# A minibinder against an ACT domain-containing protein from Planctomycetota

The binder covered a face of the target built largely from strands and their connecting loops, where aromatic and aliphatic side chains lay among serines, histidines and charged groups. Against this ACT domain-containing protein it placed mainly its second and third helices.

Target sequence: MQSCPPQTARSHEEPFALQFSIFMPNRVGQFCDLLGSLNQNDIDLLGVSVVDSTDWAVLRIIGSDPGRTREVLRRGSHDFTESEVLLVELDQSETLQLACQCLLQAEINVHFAYALTIQNHNHPVIALHVDDNTLACQILTRHDFALLGQEDLADPGKDNDK

Starting binder, 77 residues: DLFKEKKVSEFIEYLRKSGLLDENFESLFQKAKGGSKEFLKLIFNEFLKTNQPKDPKKWEELEKEREKVVKEVFENQ

All structures and outcomes here were computed, and none was confirmed by experiment. Each round edited the parent sequence, meaning the best design up to that point, and was compared with it.

## Helix 2, helix 3 and the loop between them

Round 1 tried F25→R, and predicted affinity was essentially unchanged, so the parent sequence stayed. The phenylalanine in helix 2 had rested on the target's T81, whereas arginine only grazed T81 and E82. That aromatic contact seemed dispensable.

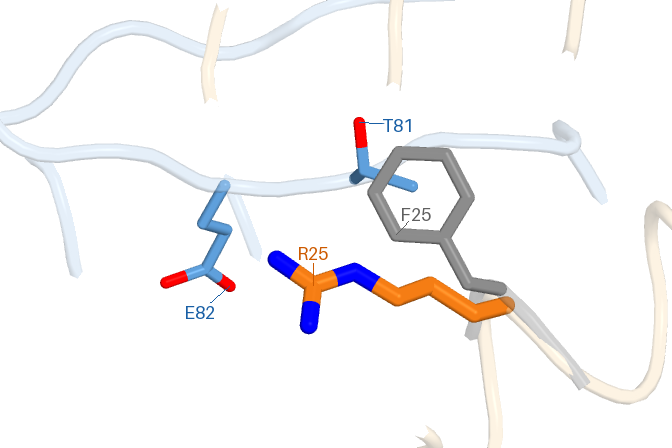
F25→R beside the target's T81 and E82, with the old side chain gray, the new one orange and target residues blue. Each close-up shows one of several predicted models, with close polar atoms joined by dashes; the text follows the consensus of the predictions, so the two can differ.

With S36→K in round 2, the binder was predicted to bind far worse. This loop serine had only brushed the target's W56, and the variant could not be placed reliably. A long, charged side chain may have disturbed the turn into helix 3, though the contacts did not show why.

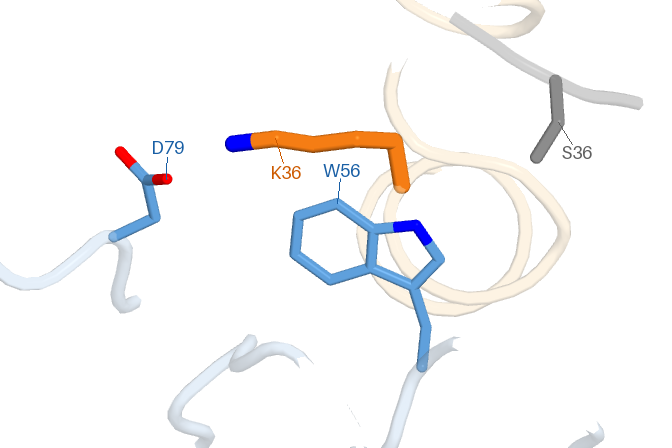
S36→K laid onto the parent's pose, near the target's W56 and D79.

T50→Y, in round 3, made no real difference to predicted binding and was not kept. Tyrosine preserved the threonine's packing on the target's S83, F112 and H129 and added hydrogen bonds to Q19 and S21. Meanwhile, the binder's E38 lost its bonds to the target's S53 and T54, perhaps cancelling the gain.

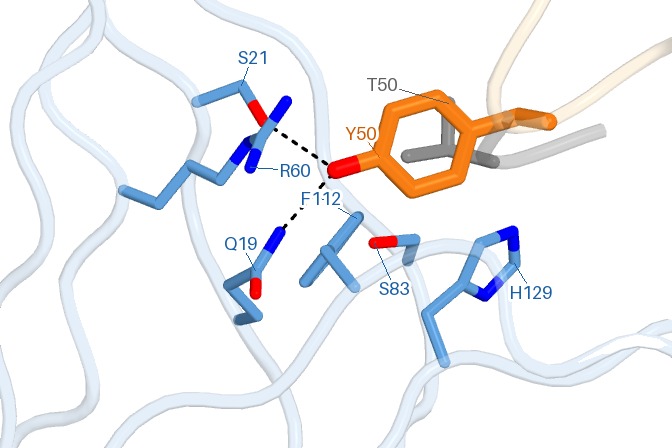
T50→Y among the target's Q19, S21, S83, F112 and H129.

Round 4 combined N24→L + F25→Q + T50→M and left the design much less likely to bind, by the model. The original residues at 24 and 25 had lain against the target's T81, and the threonine against S83, F112 and H129. No dependable pose emerged, and no single edit could be blamed.

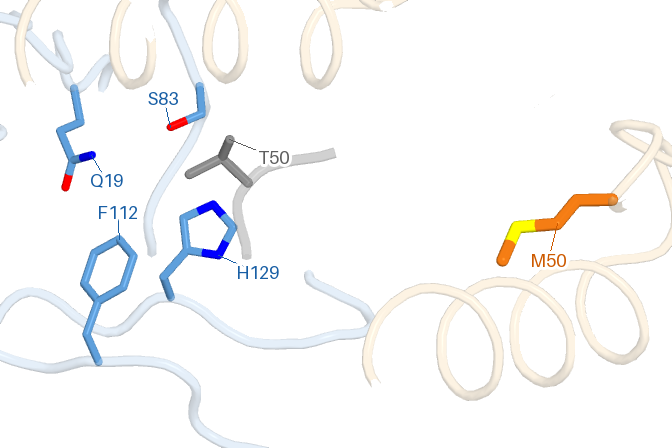
T50→M laid onto the parent's pose, near the target's S83, F112 and H129.

## Along the face of helix 3

After E38→K + K49→R + Q52→N in round 5, predicted affinity was far lower and the binder's placement uncertain. The glutamate had hydrogen-bonded to the target's S53–D55 loop, the lysine had packed on F112, and the glutamine had bonded to H111. Disturbing both ends of helix 3 together may have been too much.

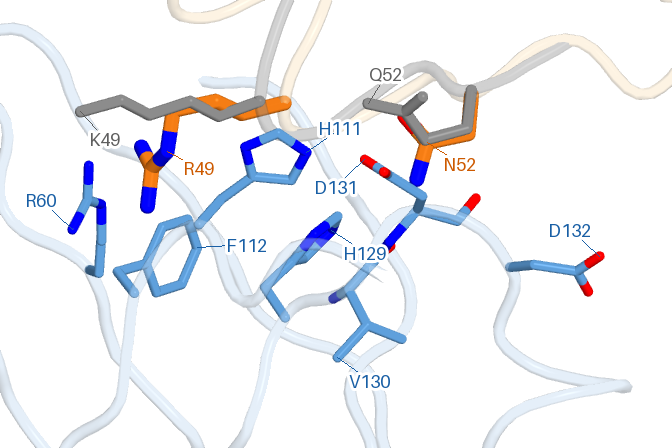
K49→R and Q52→N laid onto the parent's pose, near the target's R60, H111, F112 and H129.

L42→A + E46→L + Q52→D, in round 6, was expected to hurt badly and gave no trustworthy complex. The leucine had covered the target's W56, A57 and V58, while the glutamate had a hydrogen bond to S21 and a salt bridge with R60. Their replacements could supply neither that bulk nor that charge, although the edit at 52 may also have contributed.

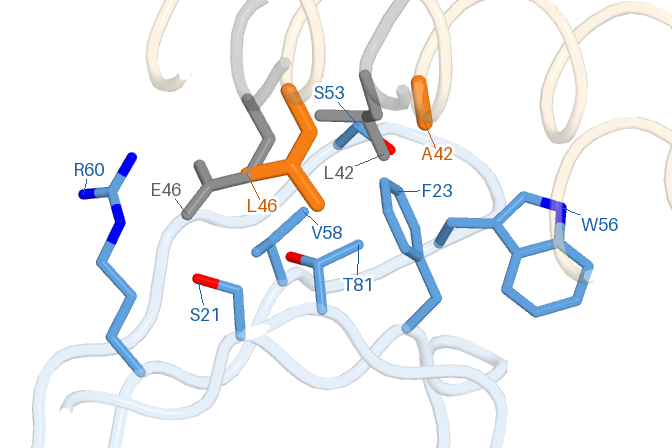
E46→L and L42→A near the target's S21, F23, W56, V58 and R60.

The round 7 variant, N24→Q + I43→L + E46→G, was predicted to bind much worse, with no settled pose. Glycine removed the partner of the target's R60 and tends to destabilize helices. The other edits altered side chains touching the target's T81 and F23, so the cause remained ambiguous.

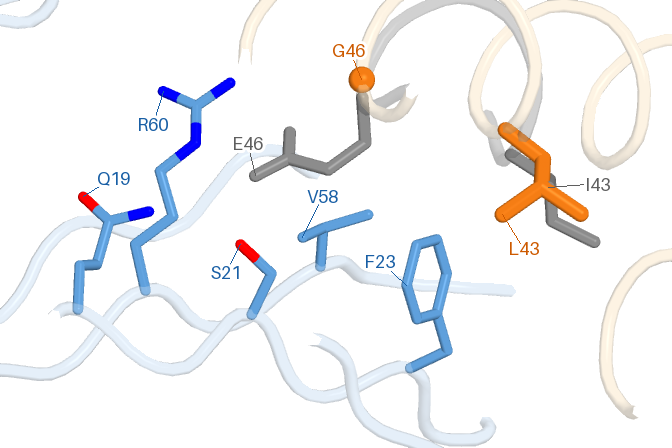
E46→G and I43→L laid onto the parent's pose, near the target's S21, F23 and R60.

Round 8 tested T50→N alone, and predicted affinity was lower, with the pose again in doubt. Threonine and tyrosine had each offered some nonpolar surface to the target's F112 and H129, which the more polar asparagine may have been unable to match.

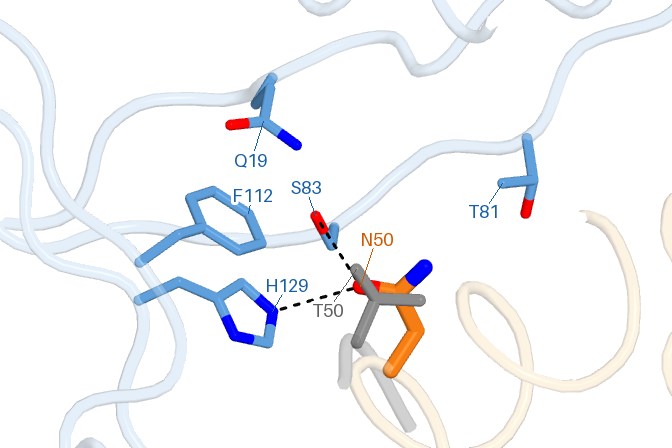
T50→N near the target's S83, F112 and H129.

## The rim, from helix 2 to helix 4

With N24→A in round 9, the design was predicted to bind better and became the parent sequence. Alanine packed on the target's T81 just as asparagine had, so the contacts did not explain the gain. Its greater preference for helices may have steadied helix 2.

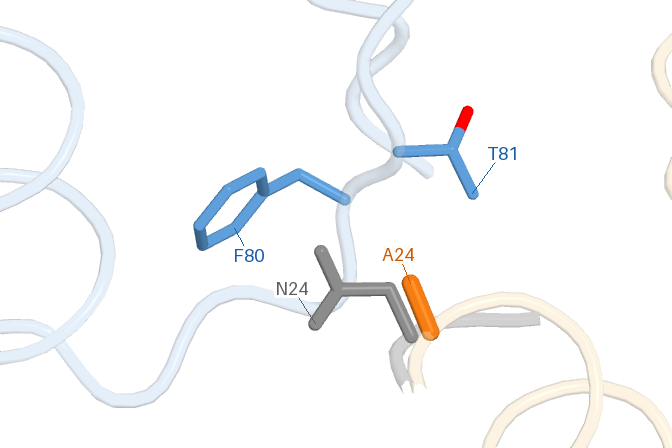
N24→A beside the target's F80 and T81.

A24→N + L40→G + I43→V followed in round 10 and was expected to hurt. The restored asparagine touched the target's F80 in place of T81, valine still met F23, and position 40 had no lasting target contact before or after. Undoing round 9 probably cost something, and a glycine within helix 3 may have added to it.

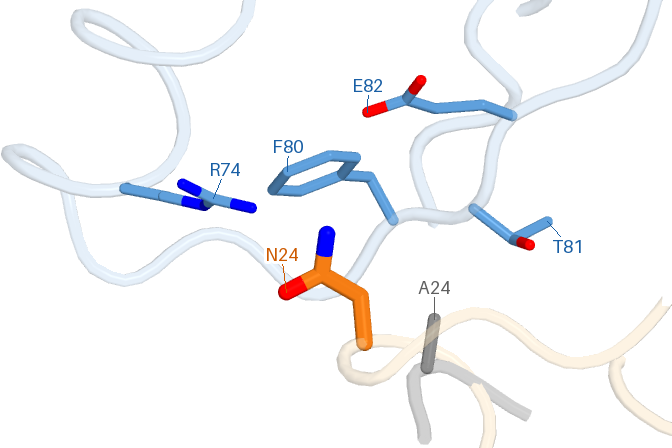
A24→N near the target's F80 and T81.

Round 11 introduced W59→R, which made the design far more likely to bind, by the model, and was carried forward. The tryptophan in helix 4 had made no stable contact with the target. Arginine reached the target's D131 and formed a salt bridge, while the binder's K54 came to rest on D132. A positive charge appeared to suit this acidic loop, extending the interface to another helix.

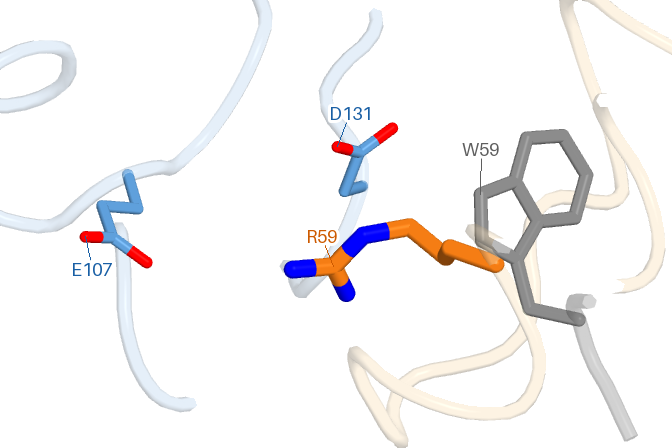
W59→R near the target's E107 and D131.

Predicted affinity was higher with E38→S + I43→V + L48→Y in round 12, and all three edits entered the parent sequence. Serine hydrogen-bonded to the target's D55, where glutamate had placed one negative charge near another, and the binder's S36 bonded to D55 too. Valine stayed on the target's F23, and tyrosine reached H111, which leucine had not. Relief of repulsion and added packing were both plausible causes, but neither was tested alone.

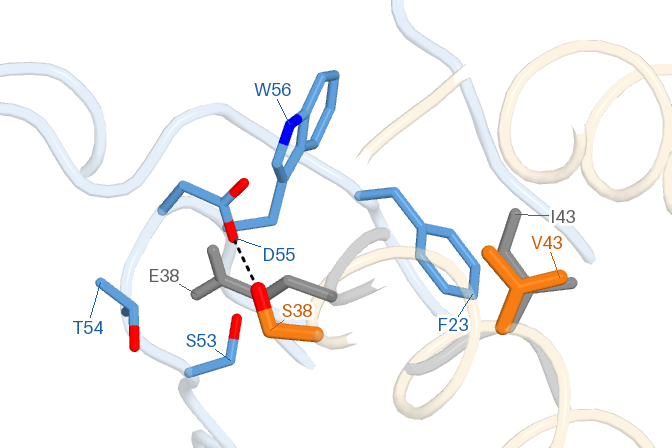
E38→S and I43→V with the target's F23, S53, T54, D55 and W56.

In round 13, E23→D + F25→Y + K49→A left predicted binding about level and was set aside. Binder position 23 stayed clear of the target, and tyrosine added a hydrogen bond to the target's T81. Alanine kept the lysine's packing on the target's H111 and F112 without its like charge near R60. These tidier contacts brought no evident net benefit.

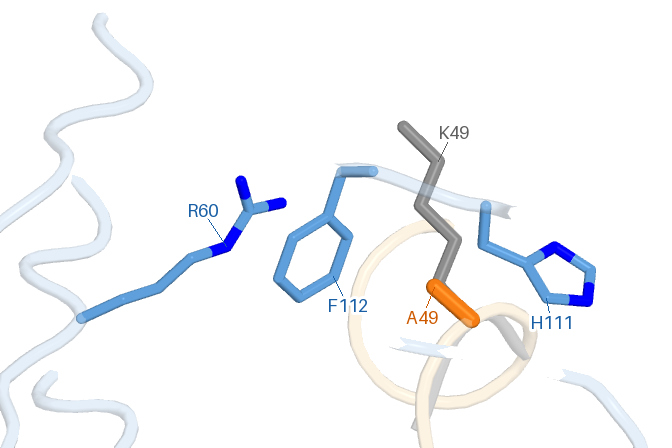
K49→A near the target's R60, H111 and F112.

The Q52→L variant of round 14 was less likely to bind, by the model. Glutamine, in the loop after helix 3, had touched the target's H111 and D131, but leucine retained only H111. A polar amide was probably the better neighbor for the aspartate.

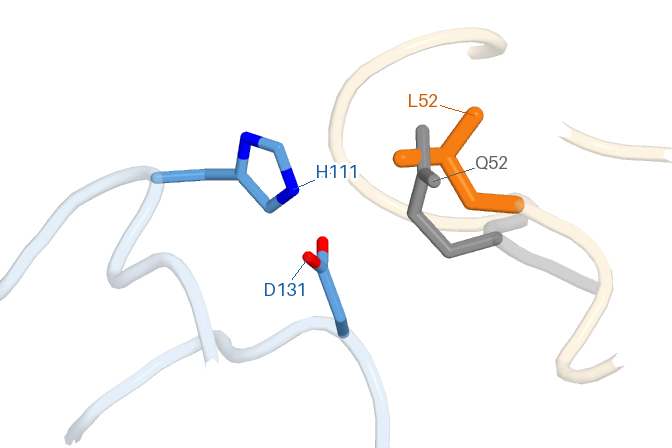
Q52→L beside the target's H111 and D131.

## The middle of the interface and the acidic loops

E46→R, in round 15, was predicted to bind far worse and yielded no credible pose. Glutamate had paired with the target's R60, bonded to S21 and packed on F23 and V58. Arginine would set a positive charge against R60. Together with rounds 6 and 7, this suggested that the site needed an acid.

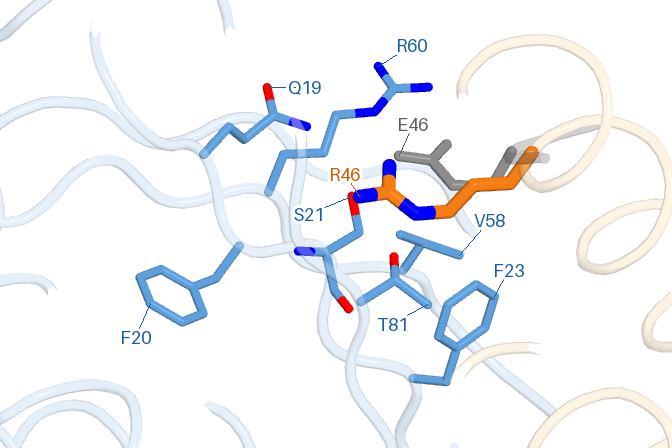
E46→R laid onto the parent's pose, near the target's S21, F23, V58 and R60.

Round 16 made the edit V43→A, and predicted affinity was lower. Alanine still touched the target's F23, but presumably covered the ring less fully than valine or isoleucine. Nearby contacts shifted as well: the binder's F39 moved onto F23, and its S36 lost the bond to the target's D55.

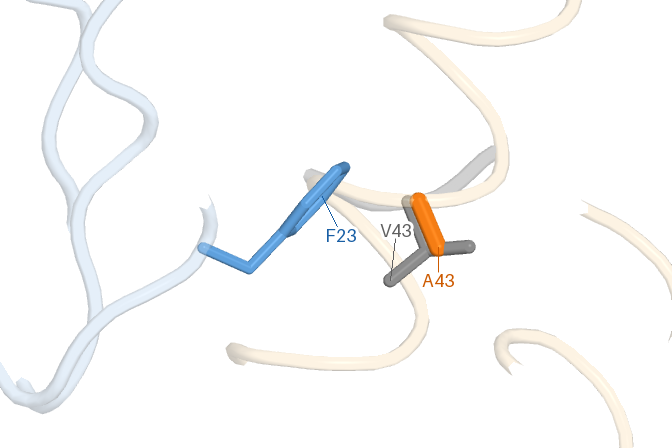
V43→A against the target's F23.

F39→V was expected to hurt in round 17. Phenylalanine had packed on the target's W56, and valine touched both W56 and D55, while the binder's L42 lost contact with the target's S53. A small branched side chain was probably a poorer match for tryptophan than a broad ring.

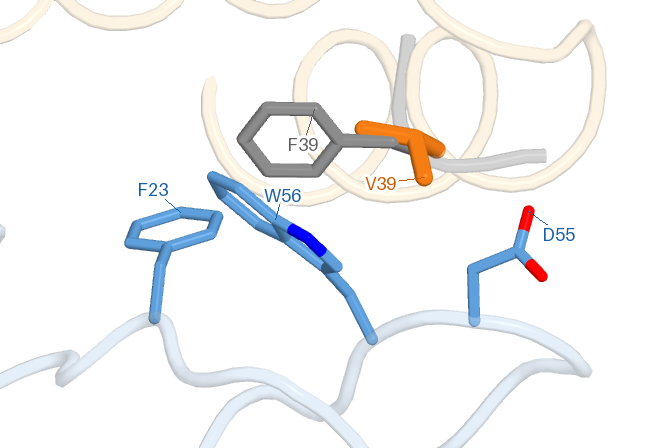
F39→V near the target's F23, D55 and W56.

Predicted binding held steady with R59→K in round 18, so arginine was retained. In this parent sequence it packed on the target's D131 without the earlier salt bridge, whereas lysine formed one. Either long, positive side chain seemed to serve.

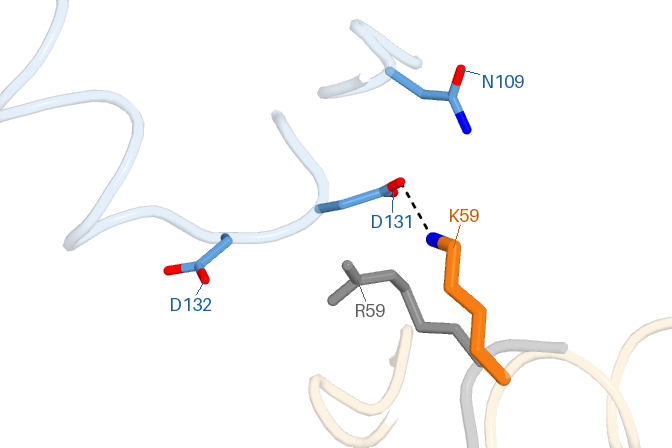
R59→K near the target's N109, D131 and D132.

Round 19 tried L42→F, and the design was much less likely to bind, by the model. Leucine had nestled against the target's V51–S53 and W56–V58. Phenylalanine gained F23 but lost A57, and the binder's S36 and S38 both lost their hydrogen bonds to the target's D55. The larger ring may have pried the start of helix 3 away from that loop.

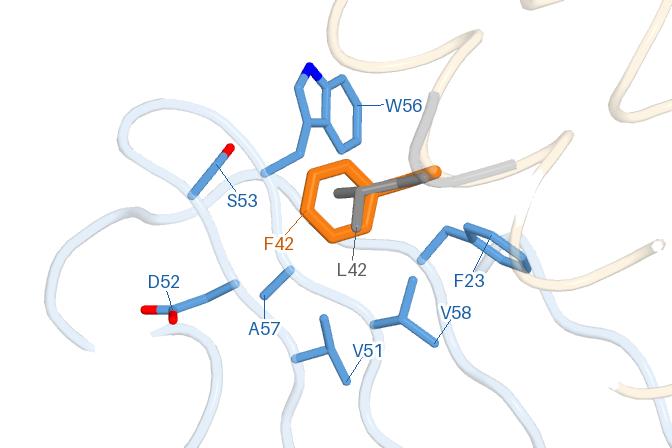
L42→F among the target's F23, V51, S53, W56, A57 and V58.

## What the target wanted from a binder

The best design came from round 12 and carried N24→A + E38→S + I43→V + L48→Y + W59→R. It had a confidently modelled interface and was predicted to bind far better than the starting binder.

Final sequence: DLFKEKKVSEFIEYLRKSGLLDEAFESLFQKAKGGSKSFLKLVFNEFYKTNQPKDPKKREELEKEREKVVKEVFENQ

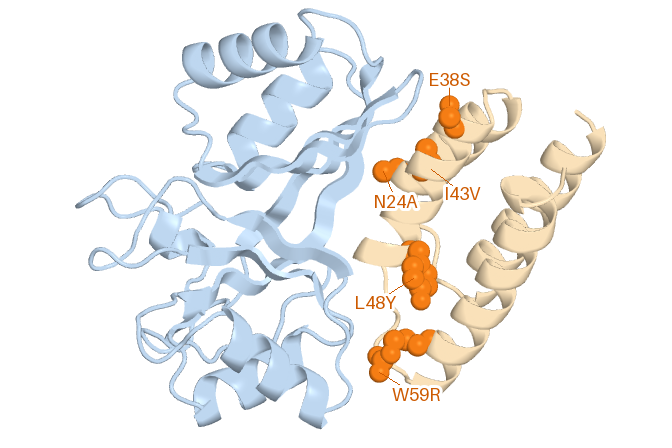
The final complex, with the target pale blue, the binder pale orange and side chains that differ from the start as orange spheres.

The predictions favored a closely fitted hydrophobic center on helix 3: an aromatic ring at binder position 39 against the target's W56, leucine at 42 against W56–V58, and valine or isoleucine at 43 against F23. On the charged side, they favored glutamate at 46 facing the target's R60 and S21, and arginine or lysine at 59 facing D131.

Around that center, the model preferred alanine at binder position 24, serine at 36, threonine or tyrosine at 50 and glutamine at 52. Serine at 38 by the target's D55 and tyrosine at 48 on H111 were supported only as part of a combined change. Position 25 tolerated arginine, and 49 tolerated alanine alongside other edits.

The predictions argued against reversing the charge at binder position 46, enlarging 42, shrinking 39, or cutting 43 down to alanine, and against lysine at 36, asparagine at 50 and leucine at 52. Extra hydrogen bonds alone did not reliably raise predicted affinity.